# Walking through a nanobody interface with a bacterial LUD domain protein

The target was a bacterial LUD domain-containing protein, and the binder was a 116-residue nanobody, numbered here sequentially along its chain.

Target: MEDKYKKIIKNFEKKEYEVSFFETIENAVDYLEQSIVGKNIGFGDSLTLDYINLKEKLSLKNNVIDPGVCKNTEEFIETARKCLTTNIFITSVNAATESGELINIDDTGNRIAGSLFGHDKVYFIIGLNKLTLNLDDAINRARNLAAPLNARRLKLKTPCAISEIKCYDCSSKSRICNGMMIYYKKMNNIKMEIILINENLGY

Starting nanobody: QVQLVESGGGLVQPRGSLRLSCAASGFTAFIPLMSWYRQAPGKEREMVSTIHARDGETNYSDSVKGRFTISRDNAKNTVYLHMNSLKPEDTAVYYCNAVTPYGSPWGQGTQVTVSS

Co-folded model of the target and the binder:
Amino acid sequence: MEDKYKKIIKNFEKKEYEVSFFETIENAVDYLEQSIVGKNIGFGDSLTLDYINLKEKLSLKNNVIDPGVCKNTEEFIETARKCLTTNIFITSVNAATESGELINIDDTGNRIAGSLFGHDKVYFIIGLNKLTLNLDDAINRARNLAAPLNARRLKLKTPCAISEIKCYDCSSKSRICNGMMIYYKKMNNIKMEIILINENLGY
Amino acid sequence: QVQLVESGGGLVQPRGSLRLSCAASGFTAFIPLMSWYRQAPGKEREMVSTIHARDGETNYSDSVKGRFTISRDNAKNTVYLHMNSLKPEDTAVYYCNAVTPYGSPWGQGTQVTVSS
């Protein structure tokens, strides 16, 4: 493990996060499968979580509540509300800084809300492609890379999806970057663990 | 290359007790999670208990809750499984697992047989 990753891990630990580092997705999933047993688990909808097939594996020993499998908006909202009171909440981030900040941009707000309150423990699954030098770079990544790529993936007609990948700060009815949260430190009275994986995951 | 060595298995009468040990060697870094699994003949390997190194948080399968206790000696990188009130259905090969940043090795297993 490179010395800079050791420093990044220490910086997050100083901010009271628990940090676990894994070389591969398989190692991280094995850790989570063994760590989380007999729990109600809510998910923030995320491309990262879809790629690692974590939800199916956890459902063998847990009650998984997943808004991502819902067929319509009404089901999604009802399911996302249930995720806010589960024992465990699992999500990803749009960016993380080497100094220990996390950044999330959200469309519906359920991913941010669930990551802040209501659970015994929150897990943040983070590929190394999400690391940035500082907060300005993290905000820039979230707004000018992650959000536009998601808008394109969802086939939206926002300027960031149909033109150059960057934020145009649009007023489109299809805008999905509706709120941003900056996490300066672990929230009090809740456990938060960062699962850092030495692979590229999501946008 | 972490190596795990289980010991303490054997033949025991019902309601008896055993203490299993699993020593980890060849790894000098922190091992965040260690676990006991078991596999009875003709059955799939199943989780018995887990223990986290950082906070000592433990998990148990429903079938062993109240009868088995997992503990850990971080100085020796050793995990223990204290098995009390043993039943014939506890008969199995017991395996140790350690989750590391670089892989999740298994031990060779130790046989526990509870006479019927």

The nanobody began against a target helix and the neighbouring strand. Its CDR1, CDR2, CDR3 and framework all converged on the helix's Gln34, while binder Leu33, His52 and Val99 packed on target Tyr31. Along the strand, binder Arg54 hydrogen-bonded to Val19 and Ser20, and binder Pro101 rested on Phe21.

All structures and binding changes here were computed by a prediction model, and none was measured. Each mutant was built on, and compared with, the best design so far, called the template.

## Mutant 1: H52I

By the model's reckoning, H52I made a stronger binder than the template. In CDR2, His52 had packed on target Tyr31 and Ser35, whereas isoleucine touched only Ser35. However, binder Leu33 now also reached that serine, and binder Thr50 gained a hydrogen bond to the target's Gln34 backbone. A compact aliphatic side chain may have let its neighbours settle against the helix. This mutant became the template.

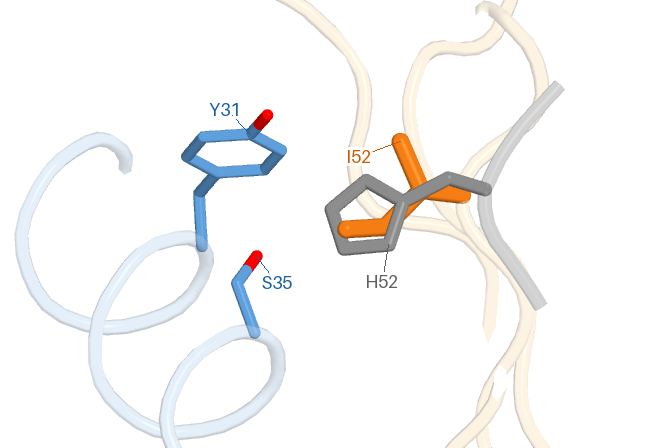
H52I beside target Tyr31 and Ser35, with the old side chain gray, the new one orange and target residues blue. Dashes in these pictures mark polar contacts in a single prediction; the text follows the consensus of the predictions, so the two can differ.

## Mutant 2: N59F

What N59F produced was much weaker predicted binding. Asn59, in CDR2, had hydrogen-bonded to the backbone of target Ser35 and packed on Val37. Phenylalanine is bulkier and cannot make that bond, which may explain why no reliable pose emerged.

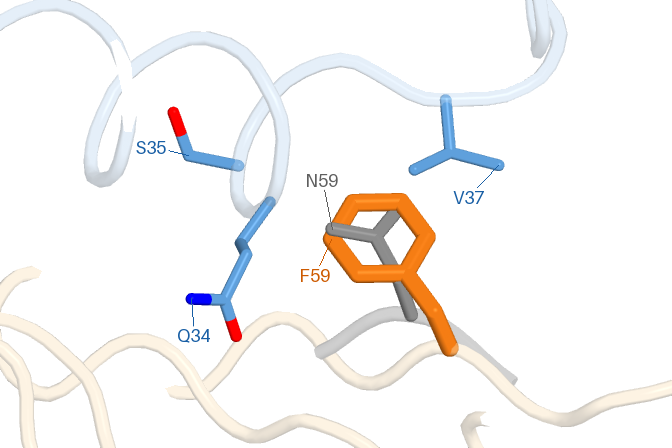
N59F near target Gln34, Ser35 and Val37.

## Mutant 3: T100N, P101D, G103K

T100N, P101D and G103K together seemed to diminish modelled affinity sharply, leaving the complex uncertain. In CDR3, Thr100 had made a backbone hydrogen bond to target Asn27, which Gly103 only grazed. Pro101 had packed on target Phe21 and paired backbones with Glu23. The swaps added charges and probably altered the loop's shape, but their effects could not be separated.

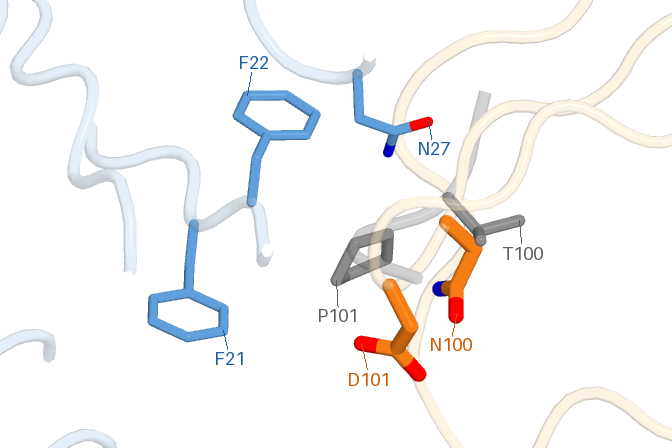
P101D and T100N laid onto the earlier pose, with target Phe21, Phe22 and Asn27.

## Mutant 4: L33Q, D55E, T100V

The mutant carrying L33Q, D55E and T100V was predicted to associate far less readily than the template, and could not be placed with confidence. Glutamine brought polarity to where Leu33 had packed on target Tyr31, Gln34 and Ser35. Glutamate preserved Asp55's negative charge, which had sat near the like-charged target Glu18. Valine removed the hydroxyl of Thr100, whose bond to target Asn27 used the backbone. Any of these might have contributed.

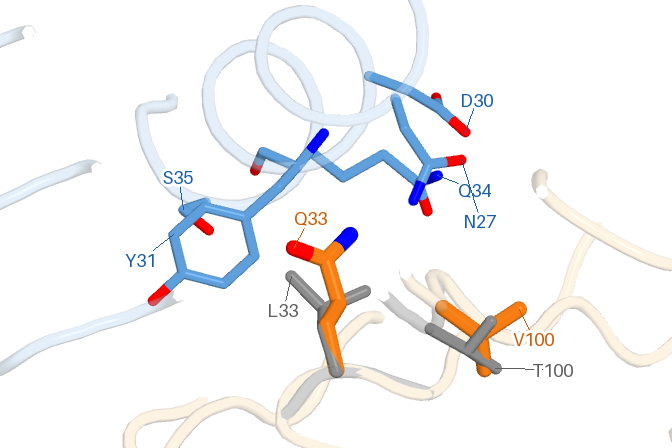
L33Q and T100V laid onto the earlier pose, with target Asn27, Tyr31, Gln34 and Ser35.

## Mutant 5: N97S

In the model, N97S gave about as good a binder as the template. Asn97, at the base of CDR3, had hydrogen-bonded to target Gln34, while the shorter serine made no lasting contact. Asparagine's bond apparently added little. The template stayed unchanged.

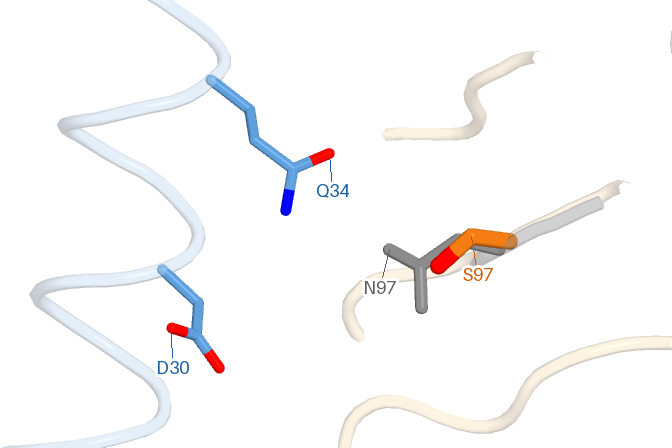
N97S near target Asp30 and Gln34.

## Mutant 6: S104R

S104R weakened predicted binding greatly and left no trustworthy pose. Ser104, in CDR3, had hydrogen-bonded to target Asp30. Arginine might in principle pair with that acid, but was perhaps too long for a position so close to the helix.

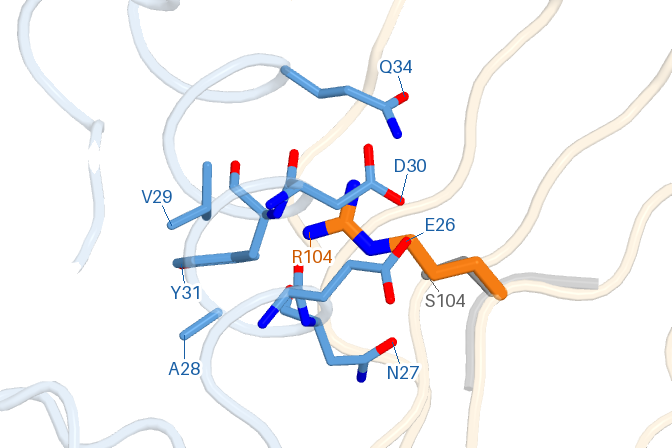
S104R laid onto the earlier pose, with target Asn27, Asp30 and Tyr31.

## Mutant 7: T100M

T100M appeared to lower computed affinity, and its placement was uncertain. Thr100 had bonded to target Asn27 through its backbone, which methionine shares, so the contacts offered no direct explanation. Threonine's side chain may have helped shape CDR3.

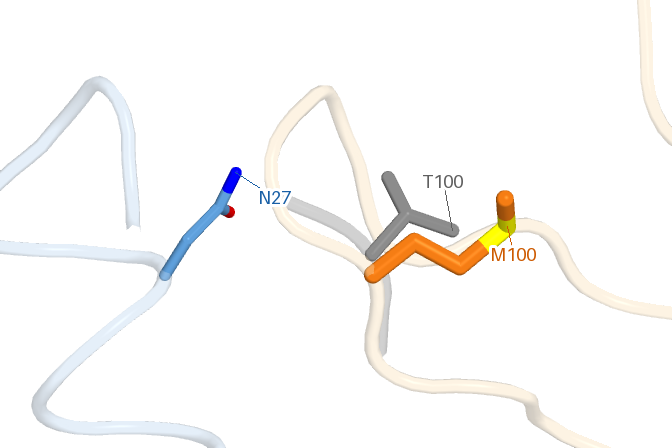
T100M beside target Asn27.

## Mutant 8: S35R

The S35R mutant was expected to associate much less readily than the template. Binder Ser35, in CDR1, had been one of several residues surrounding target Gln34, to which it hydrogen-bonded. Arginine probably overfilled that crowded space, and the model settled on no dependable arrangement.

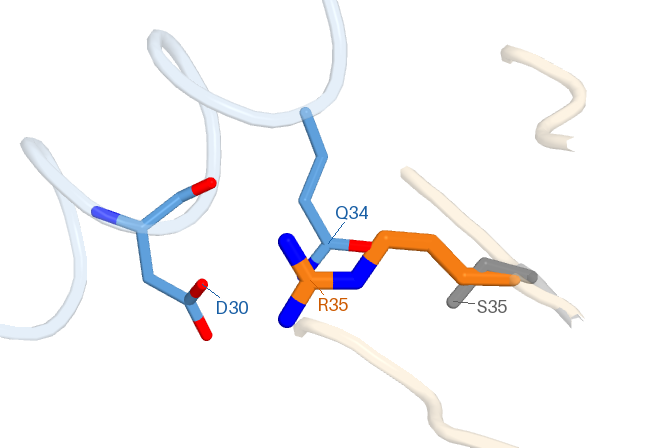
S35R laid onto the earlier pose, with target Asp30 and Gln34.

## Mutant 9: P32L, P101Y, G103Y

By the model's estimate, P32L, P101Y and G103Y made a far weaker binder, without a convincing pose. Pro32, in CDR1, had packed on target Tyr31, Pro101 had met target Phe21 and Glu23, and Gly103 had brushed Asn27. Replacing two prolines and a glycine with larger residues could have reshaped both loops, though no single swap could be blamed.

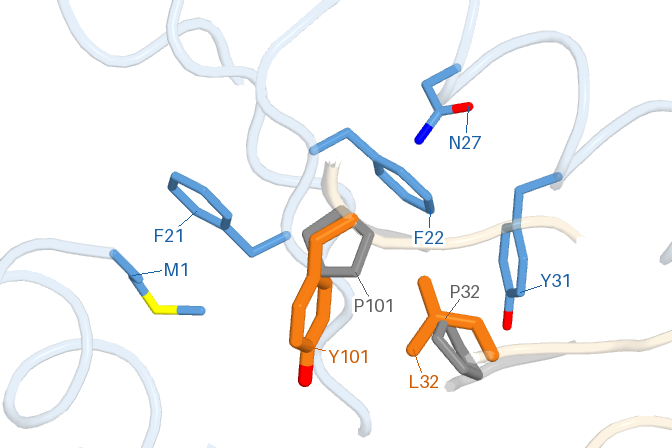
P101Y and P32L with target Phe21, Phe22, Asn27 and Tyr31.

## Mutant 10: P101N

The result of P101N was much weaker predicted binding and an unresolved pose. Proline's ring had supplied a nonpolar surface against target Phe21. It also restricts the backbone, which may have positioned the hydrogen bond to target Glu23. Asparagine offered neither property.

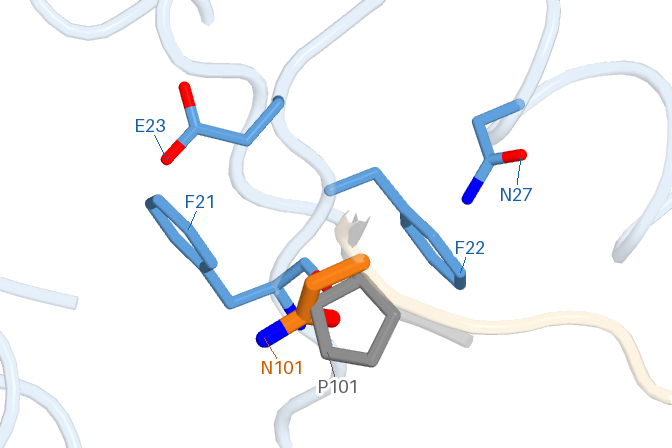
P101N laid onto the earlier pose, with target Phe21, Glu23 and Asn27.

## Mutant 11: I52N, V99H, Y102T

I52N, V99H and Y102T seemed to reduce modelled affinity, with the binder's position left in doubt. Ile52 had packed on target Ser35 and Val99 on Tyr31, while Tyr102 had lain against target Glu23 and hydrogen-bonded to the Met1 backbone. Two nonpolar side chains turned polar and an aromatic one shrank, so lost packing was a plausible shared cause.

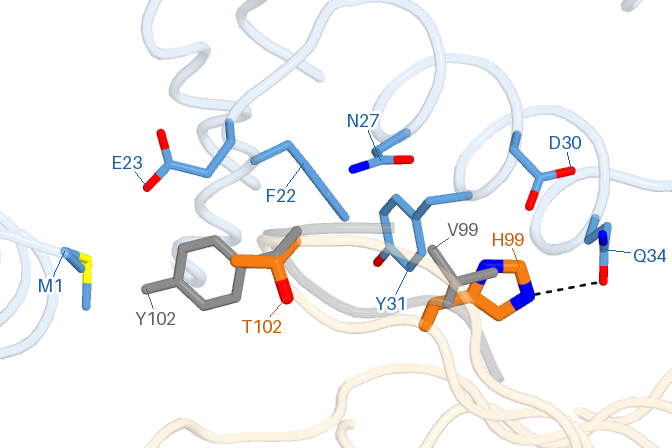
V99H and Y102T with target Met1, Glu23 and Tyr31.

## Mutant 12: L33D

With L33D, the nanobody was predicted to associate far less readily, and no credible complex formed. Leu33 had covered target Tyr31, Gln34 and Ser35. Aspartate offered less nonpolar surface and a charge that is costly to bury. Together with mutant 4, this suggested that the position favours a hydrophobic residue.

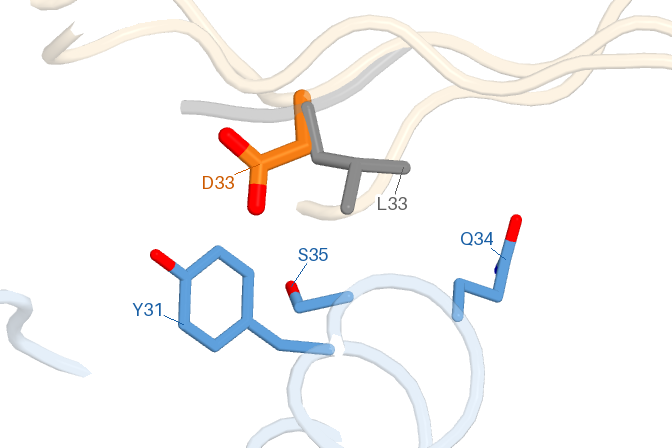
L33D laid onto the earlier pose, with target Tyr31, Gln34 and Ser35.

## Mutant 13: A29S, P32Y, G103S

By the model's reckoning, A29S, P32Y and G103S made a far stronger binder than the template. Pro32 had packed only on target Tyr31. Tyrosine kept that contact, added packing on Ser20 and Phe22, and hydrogen-bonded to the Phe21 backbone, bridging the target's helix and strand.

Binder position 29 still made no steady contact, and position 103 still only grazed target Asn27. A hydrogen bond to the target's Gln34 backbone was lost from binder Thr50 and gained by Asn59. The contacts made Tyr32 the likeliest contributor, but it was never tested alone. All three swaps entered the template.

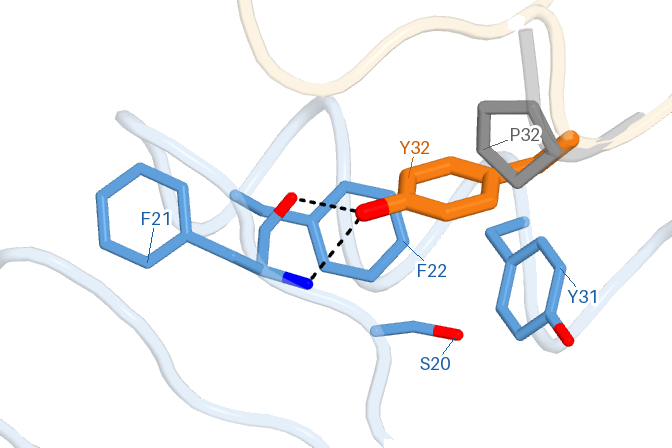
P32Y with target Ser20, Phe21, Phe22 and Tyr31.

## Mutant 14: R54W

R54W brought much weaker predicted binding. Arg54, in CDR2, had packed on target Glu18, hydrogen-bonded to Ser20 and the Val19 backbone, and formed a salt bridge with Glu193. Uncharged tryptophan could not reproduce this network. The nanobody adopted a different pose, with Trp54 against target Leu47 and Tyr51, suggesting that arginine had helped anchor the original one.

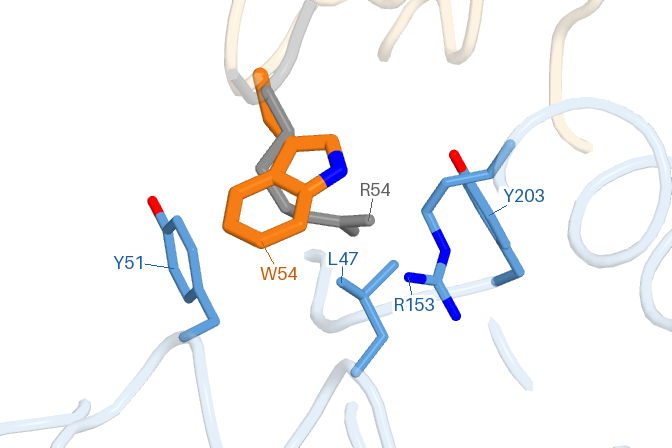
R54W with the old binder laid onto the new pose, showing target Leu47, Tyr51, Arg153 and Tyr203.

## Mutant 15: N97Q

N97Q seemed to enhance computed affinity. Like Asn97, glutamine hydrogen-bonded to target Gln34, so the contacts alone did not explain the gain. Since serine had dropped this bond at no evident cost, asparagine may have made it poorly, and glutamine's extra reach may have improved the geometry. The swap joined the template.

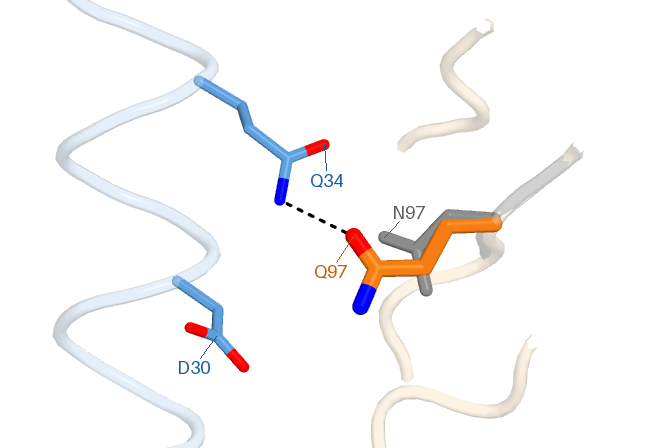
N97Q near target Asp30 and Gln34.

## Mutant 16: P101Y

The P101Y mutant was expected to associate much less readily than the template, and its pose was unreliable. Pro101 had packed on target Phe21 while its backbone bonded to Glu23 and Asn27. Tyrosine can pack well, so its failure, like asparagine's, pointed to proline's compact shape or backbone restraint. This swap may also have contributed to the loss in mutant 9.

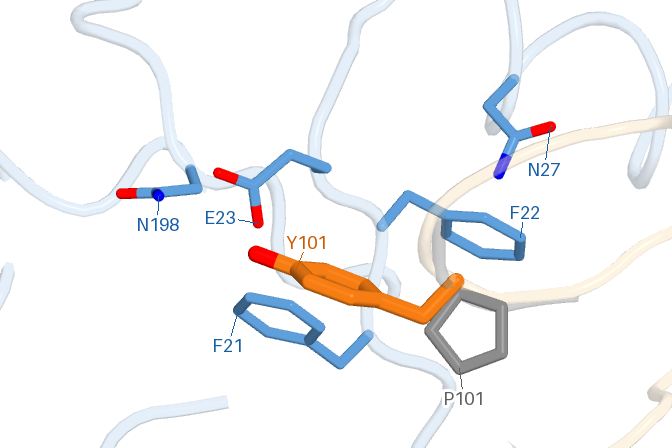
P101Y laid onto the earlier pose, with target Phe21, Glu23 and Asn27.

## What this target wants from a binder

The best design was mutant 15, carrying A29S, P32Y, H52I, N97Q and G103S. It had a confidently modelled interface and was predicted to bind far better than the starting nanobody.

Final nanobody: QVQLVESGGGLVQPRGSLRLSCAASGFTSFIYLMSWYRQAPGKEREMVSTIIARDGETNYSDSVKGRFTISRDNAKNTVYLHMNSLKPEDTAVYYCQAVTPYSSPWGQGTQVTVSS

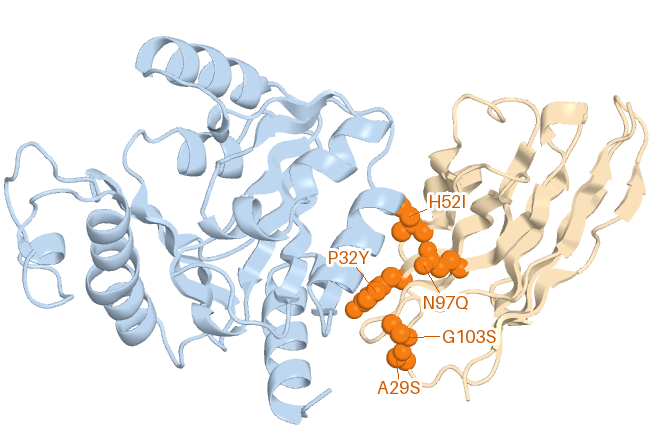
The final complex, with the target pale blue, the binder pale orange and side chains that differ from the start as orange spheres.

On the target helix, the predictions favoured nonpolar packing from binder Leu33, Ile52 and Val99 across Tyr31, Gln34 and Ser35. They also favoured uncharged hydrogen-bonding partners: binder Ser35 and Gln97 for Gln34, Asn59 for the nearby backbone, and a small Ser104 for Asn27 and Asp30.

Along the target strand, they favoured arginine at binder position 54, reaching Ser20 and Glu193, and proline at 101 against Phe21, with threonine retained at 100. Tyrosine at 32, spanning strand and helix, was favoured in company with serines at 29 and 103.

The predictions argued against bulky replacements at binder positions 35, 59 and 104, a negative charge at 33, and giving up Arg54 or Pro101.